# Nanobody edits against a FeoA domain protein

Target, a FeoA domain protein from Candidatus Methanollivieraceae: MTSLNDVEPETTMIVDRIEGDIVIKANLNMVGIFEGVELTVVDTMAPPSKRELYVTTKIGEELVTIGRGLAGKILVS

Starting nanobody (VHH): QVQLQESGGGLVQPGGSLRLSCAASGSTDSILRMGWYRQDPGKGRELVALIRGRGRTRYAGSVKGRFTISRDNAKNTVYLEMSSLKPEDTAVYYCNAIVADSSDFGVQFWGQGTQVTVSS

Modelled complex:
């Protein structure tokens, strides 16, 4: 089980657990991220002159871009 | 807050070449990544190529070695150079930009699409 932040691009994983309070979980659920969902990391990215701050995943046919802080609360396998 | 305008699509014979352009306007300083996706009728959009703000690129396996994505920062424009085109490259090509919206989420913007048809 690892953090979504540590997943290499083009890797498909399943969400095992979401850390955080009910608000964090609700916000992630609204974009299709919940325990058991399959997602594929597309890329990681940052604004110019900053380190990597975001990850983009594909869930079904939808793309979801998530900040690194929030992605770190998503544990996958 | 970001507008994307594609151009350069058209009809071409197998083995031919095309260059797509995507001009970005609006609040372009917040763009994290630009890229190209393509869509066949009745299917989902698939990744073709990405270019990040630091210039690093990624390509779908099916186009690697044949397509090149590049950026002209002075014009806020991203290009897709397509060569050795095949009938299976026929699709509507969409420009995509991801913009930082908050510390938690990014927002995606899409162009209207440009048709590429590879047929003899």
């Amino acid at each position: 089980m690892t953090s979504l932040n540590d997943v290499e691009p083009e890797t498909t994983m399943i969400v095992d657990r979401i850390e955080g309070d009910i608000v964090i979980k609700a916000n992630l659920n609204m974009v299709g991220i919940f325990e058991g969902v399959e997602l594929t990391v597309v890329d990681t990215m940052a604004p110019p002159s900053k380190r990597e701050l975001y990850v983009t995943t594909k869930i079904g046919e939808e793309l979801v871009t998530i900040g690194r802080g929030l992605a770190g609360k998503i544990l996958v396998s | 807050q970001v507008q994307l305008q594609e151009s350069g699509g058209g009809l071409v014979q197998p083995g031919g070449s095309l260059r797509l352009s995507c001009a970005a306007s609006g609040s372009t300083d917040s763009i994290l990544r630009m890229g190209w996706y393509r869509q066949d009728p009745g299917k989902g959009r698939e990744l073709v190529a990405l270019i990040r703000g630091r210039g690093r690129t990624r390509y779908a396996g099916s186009v690697k070695g044949r397509f090149t994505i590049s950026r002209d920062n002075a014009k806020n424009t991203v290009y897709l150079e397509m060569s050795s085109l095949k009938p299976e490259d026929t699709a509507v090509y969409y420009c995509n930009a991801i913009v930082a919206d908050s510390s938690d989420f990014g927002v995606q913007f899409w162009g209207q699409g440009t048709q590429v048809t590879v047929s003899s």

The target site spans strand residues, including D43, M45, Y54, L63 and T65, a loop from A46 to K50, and helical residues N27, L28, V31 and L70. Numbering is sequential along each chain, rather than by an antibody scheme. All structures and outcomes here are computed, and none has been measured.

## Trial 1

R54F and R58A remove positive charges from the nanobody's CDR2, and S102F adds a ring to CDR3. The starting design has no reliable pose, so the old residues have no known partners. Predicted affinity falls. The variant also lacks a dependable pose, leaving the loss unexplained.

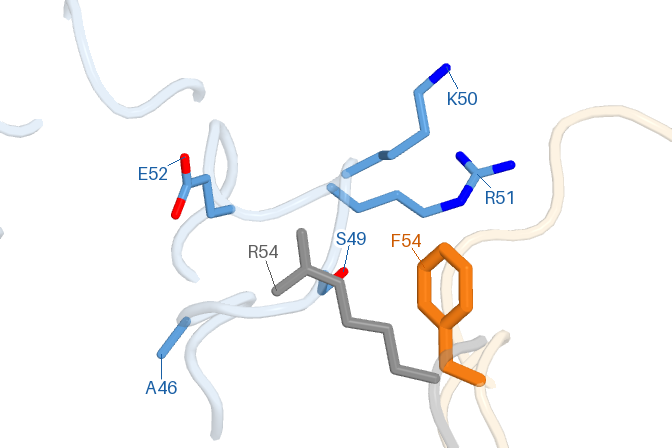
R54F near target A46, S49, K50, R51 and E52, with the old side chain gray, the new one orange and target residues blue. Only one of the repeated predictions is pictured each time, with dashes for its possible hydrogen bonds; the description keeps to bonds found in a majority of the models.

## Trial 2

Again from the start, R58Y makes a CDR2 position aromatic and F105Q makes a CDR3 position polar. Neither old residue has an established contact. The pair is computed to be unfavorable. The binding mode remains uncertain, so no structural reason can be given.

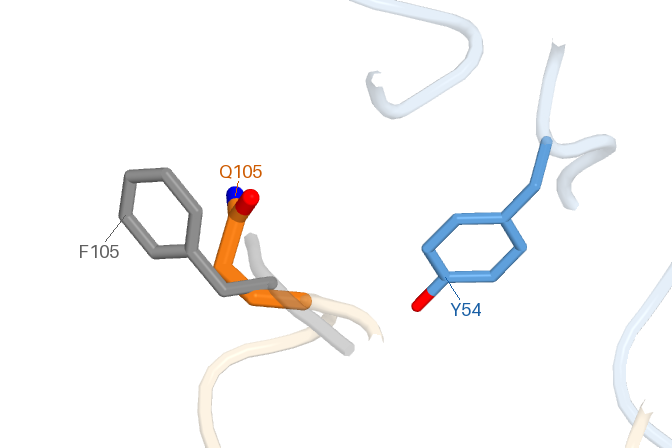
F105Q beside target Y54.

## Trial 3

S102N and S103P replace adjacent CDR3 serines, whose partners are likewise unknown. Predicted affinity rises, and both edits are carried forward.

A credible pose now appears. The nanobody's N102 makes a backbone hydrogen bond with target Y54, and P103 grazes target Y54 and G67. Proline restricts the backbone and may help shape the loop for docking, although the two edits cannot be separated.

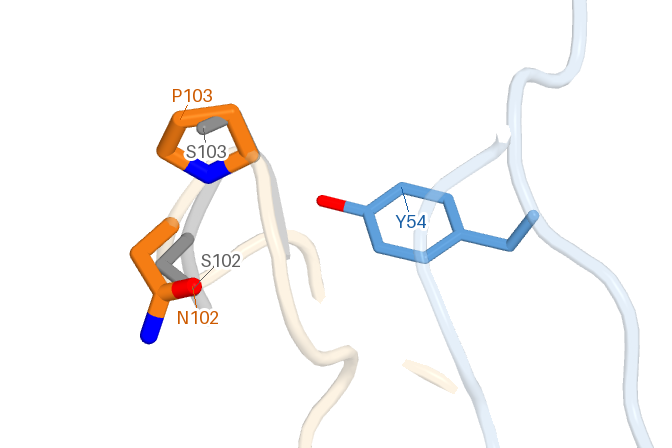
S102N and S103P beside target Y54.

## Trial 4

N102K and F105H both alter CDR3. In the best design so far, N102 bonds to target Y54, and F105 lies against target N27, V31 and L70. The variant is expected to be a much weaker binder and is dropped.

It cannot be placed reliably on the target. Histidine may be too polar for the largely hydrophobic patch under F105, or the long, charged lysine may disturb the loop.

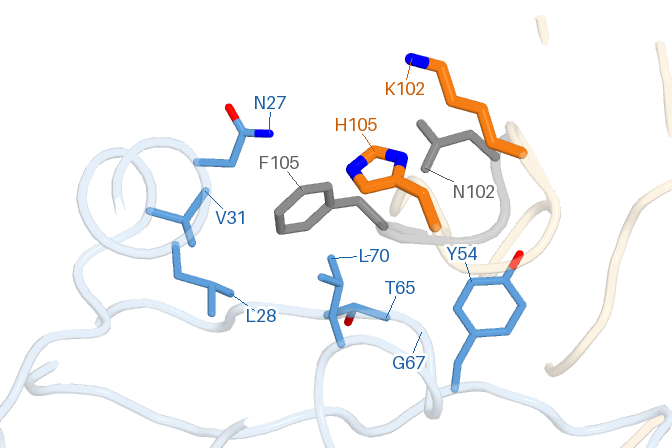
N102K and F105H with target N27, L28, V31, Y54 and L70.

## Trial 5

R33Y in CDR1, R52S in CDR2 and Q108H in CDR3 are made together. R33 forms a salt bridge with target D43 and a hydrogen bond with target T56. R52 pairs with target E52, and Q108 hydrogen-bonds to target T65. Predicted affinity rises sharply, and all three edits are kept.

The pose shifts. Y33 rests on target M45 and T56, S52 lightly touches target M45, and H108 packs against target L63 and bonds to its backbone. The nanobody's D29 gains packing and backbone hydrogen bonds with target S49, while its Y37, R45 and L50 lose contacts with target L63, K58 and D43, respectively. The new packing and loop contact plausibly outweigh the lost salt bridges, but no single edit can take the credit.

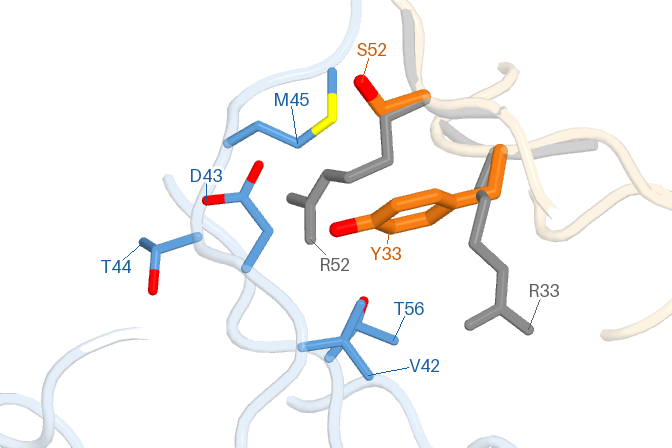
R33Y and R52S with target V42, D43, T44, M45 and T56.

## Trial 6

P103L and F105L put two leucines into CDR3. P103 only brushes target Y54 and G67, whereas F105 now sits against target N27, L28, V31 and L70. The combination is computed to be strongly unfavorable and is set aside.

L105 contacts target V31, I66 and L70 but misses N27 and L28, and L103 grazes target N27 and L70. Despite some gains elsewhere, the nanobody's D29 and L32 lose packing on target S49 and A46. Leucine may cover the helical patch less fully than phenylalanine, though removing the proline could also contribute.

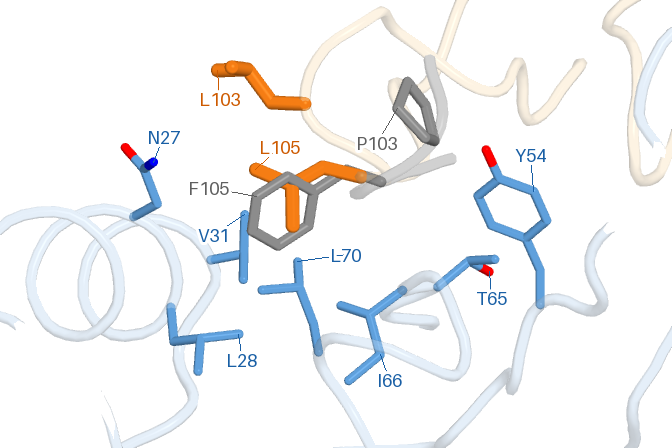
P103L and F105L with target N27, L28, V31, I66 and L70.

## Trial 7

S52Y enlarges a CDR2 residue that makes only light contact with target M45. Predicted affinity falls steeply, so serine stays.

Y52 hydrogen-bonds to target D43 and packs against target M45 and E52. However, the pose moves, and the nanobody's D29 loses its hold on target S49. That contact was also absent with arginine at position 52, suggesting that a large side chain here keeps CDR1 from seating. Added local contacts can come at the expense of the overall fit.

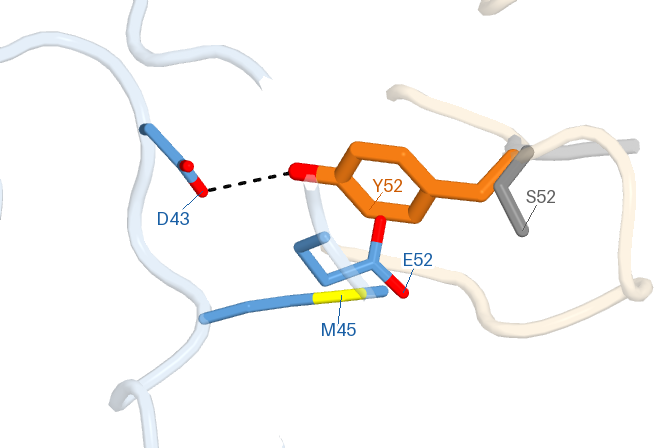
S52Y with target D43, M45 and E52.

## Trial 8

N102T changes the CDR3 residue that makes a backbone hydrogen bond with target Y54. Predicted affinity is essentially unchanged, and asparagine is retained. T102 makes the same bond, which suggests that the asparagine side chain itself is not required.

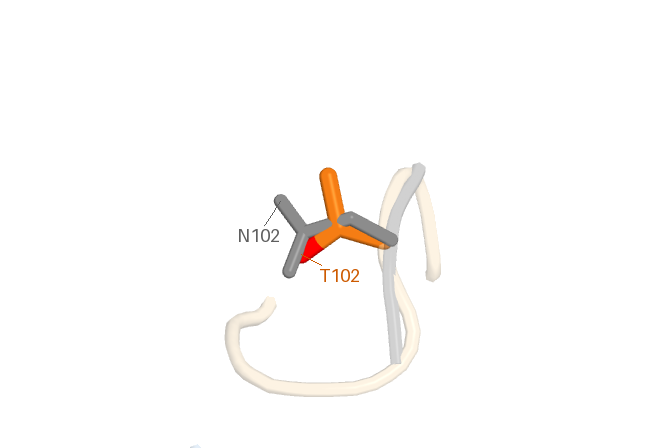
N102T, with no target residue close enough to be drawn.

## Trial 9

S52D and R54P in CDR2 accompany F105Y in CDR3. S52 and R54 both skim target M45, and F105 covers the target's helical patch. This design is expected to be a far weaker binder and is not kept.

No dependable pose remains. Aspartate could be repelled by target D43 and E52, proline could distort CDR2, and the tyrosine hydroxyl could be costly to bury. The trial cannot distinguish these possibilities.

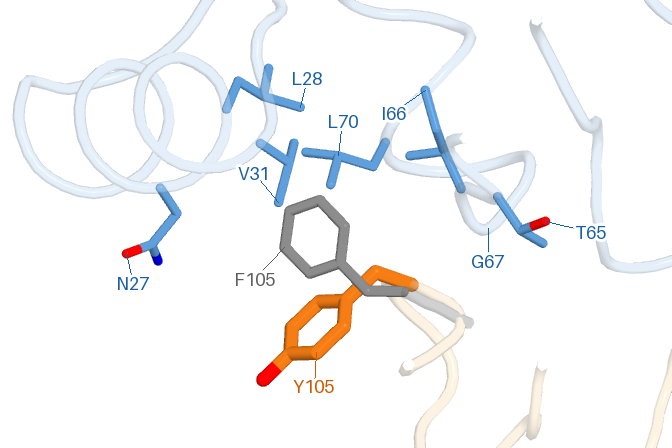
F105Y with target N27, L28, V31, I66 and L70.

## Trial 10

D29H and Y33F in CDR1 are combined with F105S in CDR3. D29 holds target S49, Y33 lies on target M45 and T56, and F105 occupies the helical patch. Predicted affinity falls a long way, and the edits are discarded.

The nanobody docks differently. H29 has no stable partner, S105 just reaches target G69, and F33 moves onto target N27, M30, V31 and L70. One ring thus takes over much of the surface another has vacated, hinting that this patch suits an aromatic group.

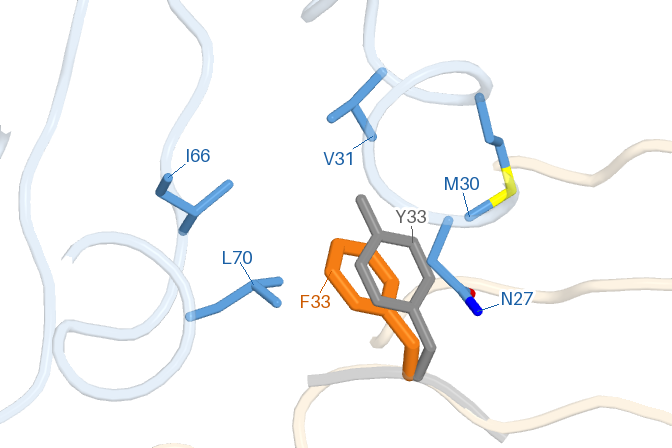
Y33F with target N27, M30, V31, I66 and L70.

## Trial 11

L32N makes a CDR1 residue polar, and N102W adds bulk to CDR3. L32 nestles among target M45, A46, P47 and Y54, while N102 bonds to that same tyrosine. The pair is computed to be highly unfavorable and is dropped.

The pose becomes uncertain. Asparagine is probably a poor match for the nonpolar surface around L32, and tryptophan may crowd a position that accepts asparagine or threonine.

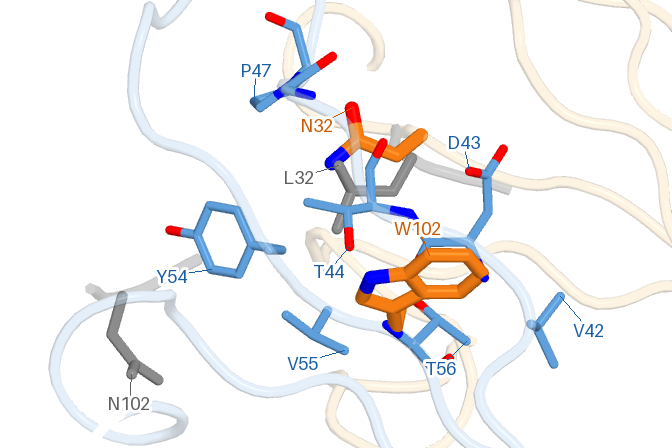
L32N and N102W with target D43, A46, P47, Y54 and T56.

## Trial 12

G106A adds a methyl group to CDR3, and H108Q restores the starting glutamine. G106 pairs backbone to backbone with target T65, and H108 packs on and bonds to target L63. Predicted affinity falls markedly, and neither edit is kept.

The variant has no trustworthy pose. Q108 was compatible with docking in trial 3, which casts some suspicion on alanine obstructing the close backbone pairing. The surrounding sequence has since changed, however, so either edit could be responsible.

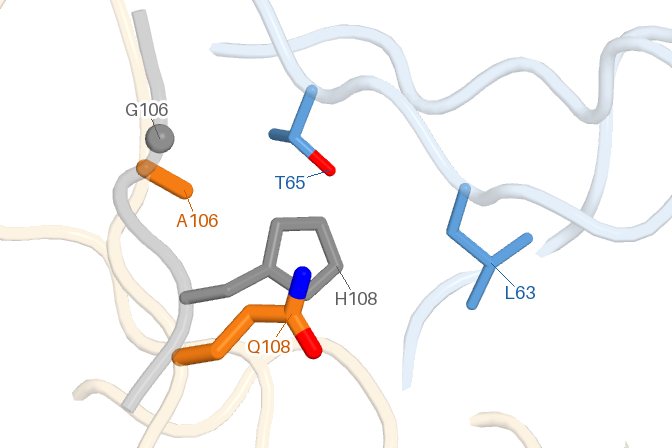
G106A and H108Q with target L63 and T65.

## Trial 13

G53V adds a branched side chain to CDR2, where the glycine makes only glancing contact with target M45. The variant is expected to be a stronger binder and becomes the best design so far.

V53 packs against target P48. The gain belongs to this edit alone, and probably comes from covering the nonpolar proline ring while leaving the other contacts in place.

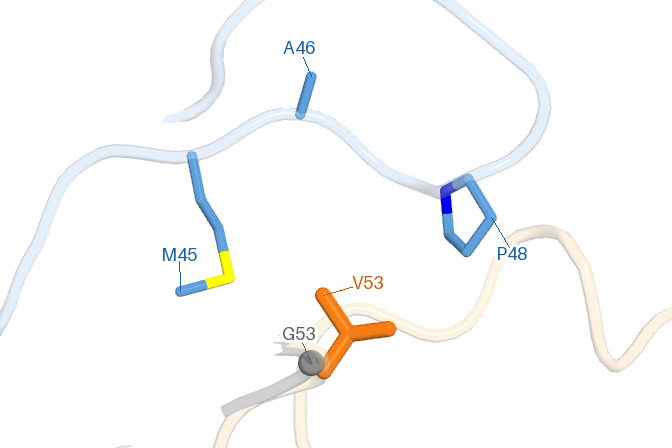
G53V with target M45, A46 and P48.

## Trial 14

I31E in CDR1 joins D104K and G106Y in CDR3. I31 lightly touches target P47 and P48. D104 packs on target L70 and pairs with the backbone of target G67, as G106 does with target T65. The set is computed to be very unfavorable and is rejected.

No reliable pose is found. Tyrosine may block the backbone pairing, in line with trial 12, but the charge reversal or the glutamate beside the target's prolines could also matter.

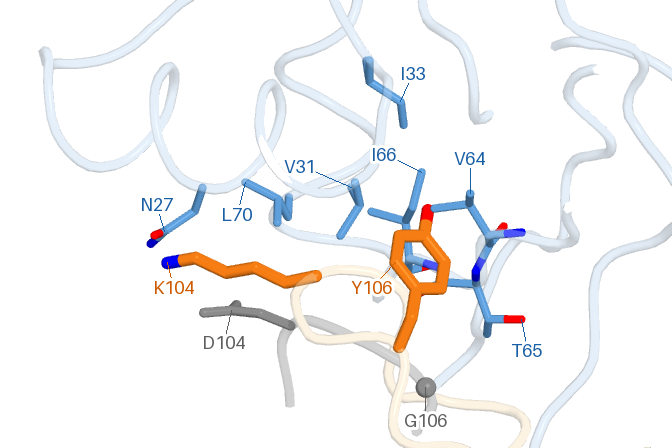
D104K and G106Y with target N27, V31, T65, I66 and L70.

## Trial 15

L50E in CDR2 and P103R in CDR3 each introduce a charge. L50 rests on target L63, and P103 grazes target Y54 and G67. Predicted affinity falls, so the best design so far stands.

R103 forms a salt bridge with target E52, but E50 only skims target V42 and L63. The nanobody's framework L47 loses its contacts with target E61 and L63, and its R58 comes close to the like-charged target K58. Weaker hydrophobic cover of target L63 may cost more than the salt bridge returns.

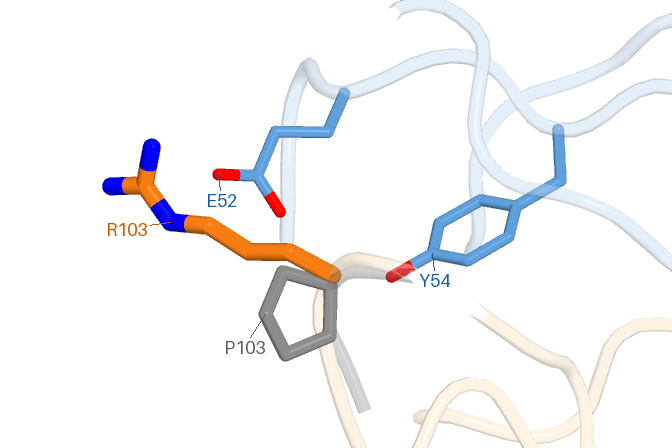
P103R with target E52 and Y54.

## Trial 16

P103I alone replaces the CDR3 proline that brushes target Y54 and G67. Predicted affinity holds about level, and proline is retained.

I103 packs against target E52, and the nanobody's L47 gains contact with target K58, without a clear benefit. Proline therefore seems dispensable at this stage, which points toward F105L as the likelier cause of the loss in trial 6.

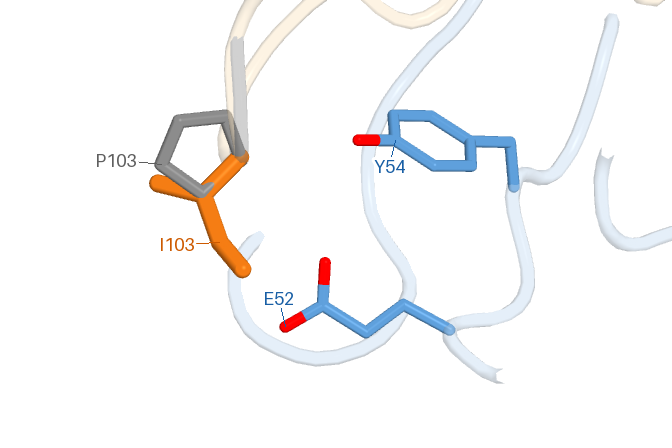
P103I with target E52 and Y54.

## The final design and what the target wants

The best design overall comes from trial 13 and carries R33Y, R52S, G53V, S102N, S103P and Q108H. Its interface is modelled with confidence, and its predicted affinity is far above that of the start.

Final nanobody: QVQLQESGGGLVQPGGSLRLSCAASGSTDSILYMGWYRQDPGKGRELVALISVRGRTRYAGSVKGRFTISRDNAKNTVYLEMSSLKPEDTAVYYCNAIVADNPDFGVHFWGQGTQVTVSS

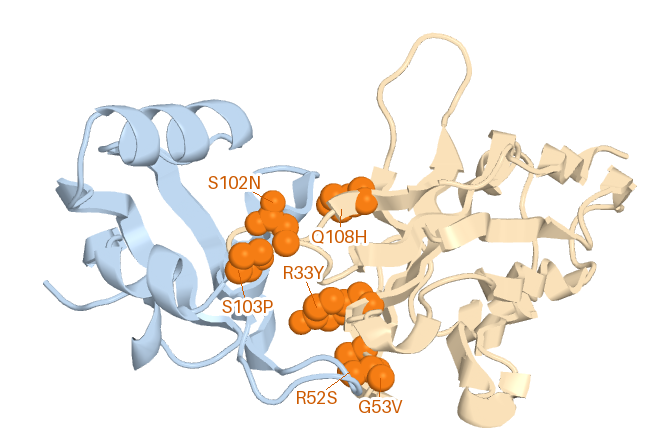
The final complex, with the target pale blue, the nanobody pale orange and side chains that differ from the start as orange spheres.

The predictions favor nonpolar packing supported by backbone hydrogen bonds. In CDR3, they favor F105 on target N27, L28, V31 and L70, with D104 and G106 pairing with the backbone of target G67 and T65. The nanobody's N102 bonds to target Y54, and threonine serves about equally well. Position 103 accepts proline or isoleucine.

Around target M45 to P48, the favored nanobody residues are hydrophobic L32, aromatic Y33, small S52 and branched V53, with D29 and S30 bonding to target S49. Target L63 is covered by the nanobody's L47, L50, I98 and H108. The nanobody's R56 and R58 add salt bridges to target D43 and E10, though their value is not tested in isolation.

The clearest thing to avoid is bulk at nanobody position 52. The predictions also disfavor replacing F105 or G106, putting large residues at 102, and making L32 or L50 polar, although that evidence comes from combined edits. Throughout, they favor preserving the overall fit over adding a salt bridge or hydrogen bond that disturbs it.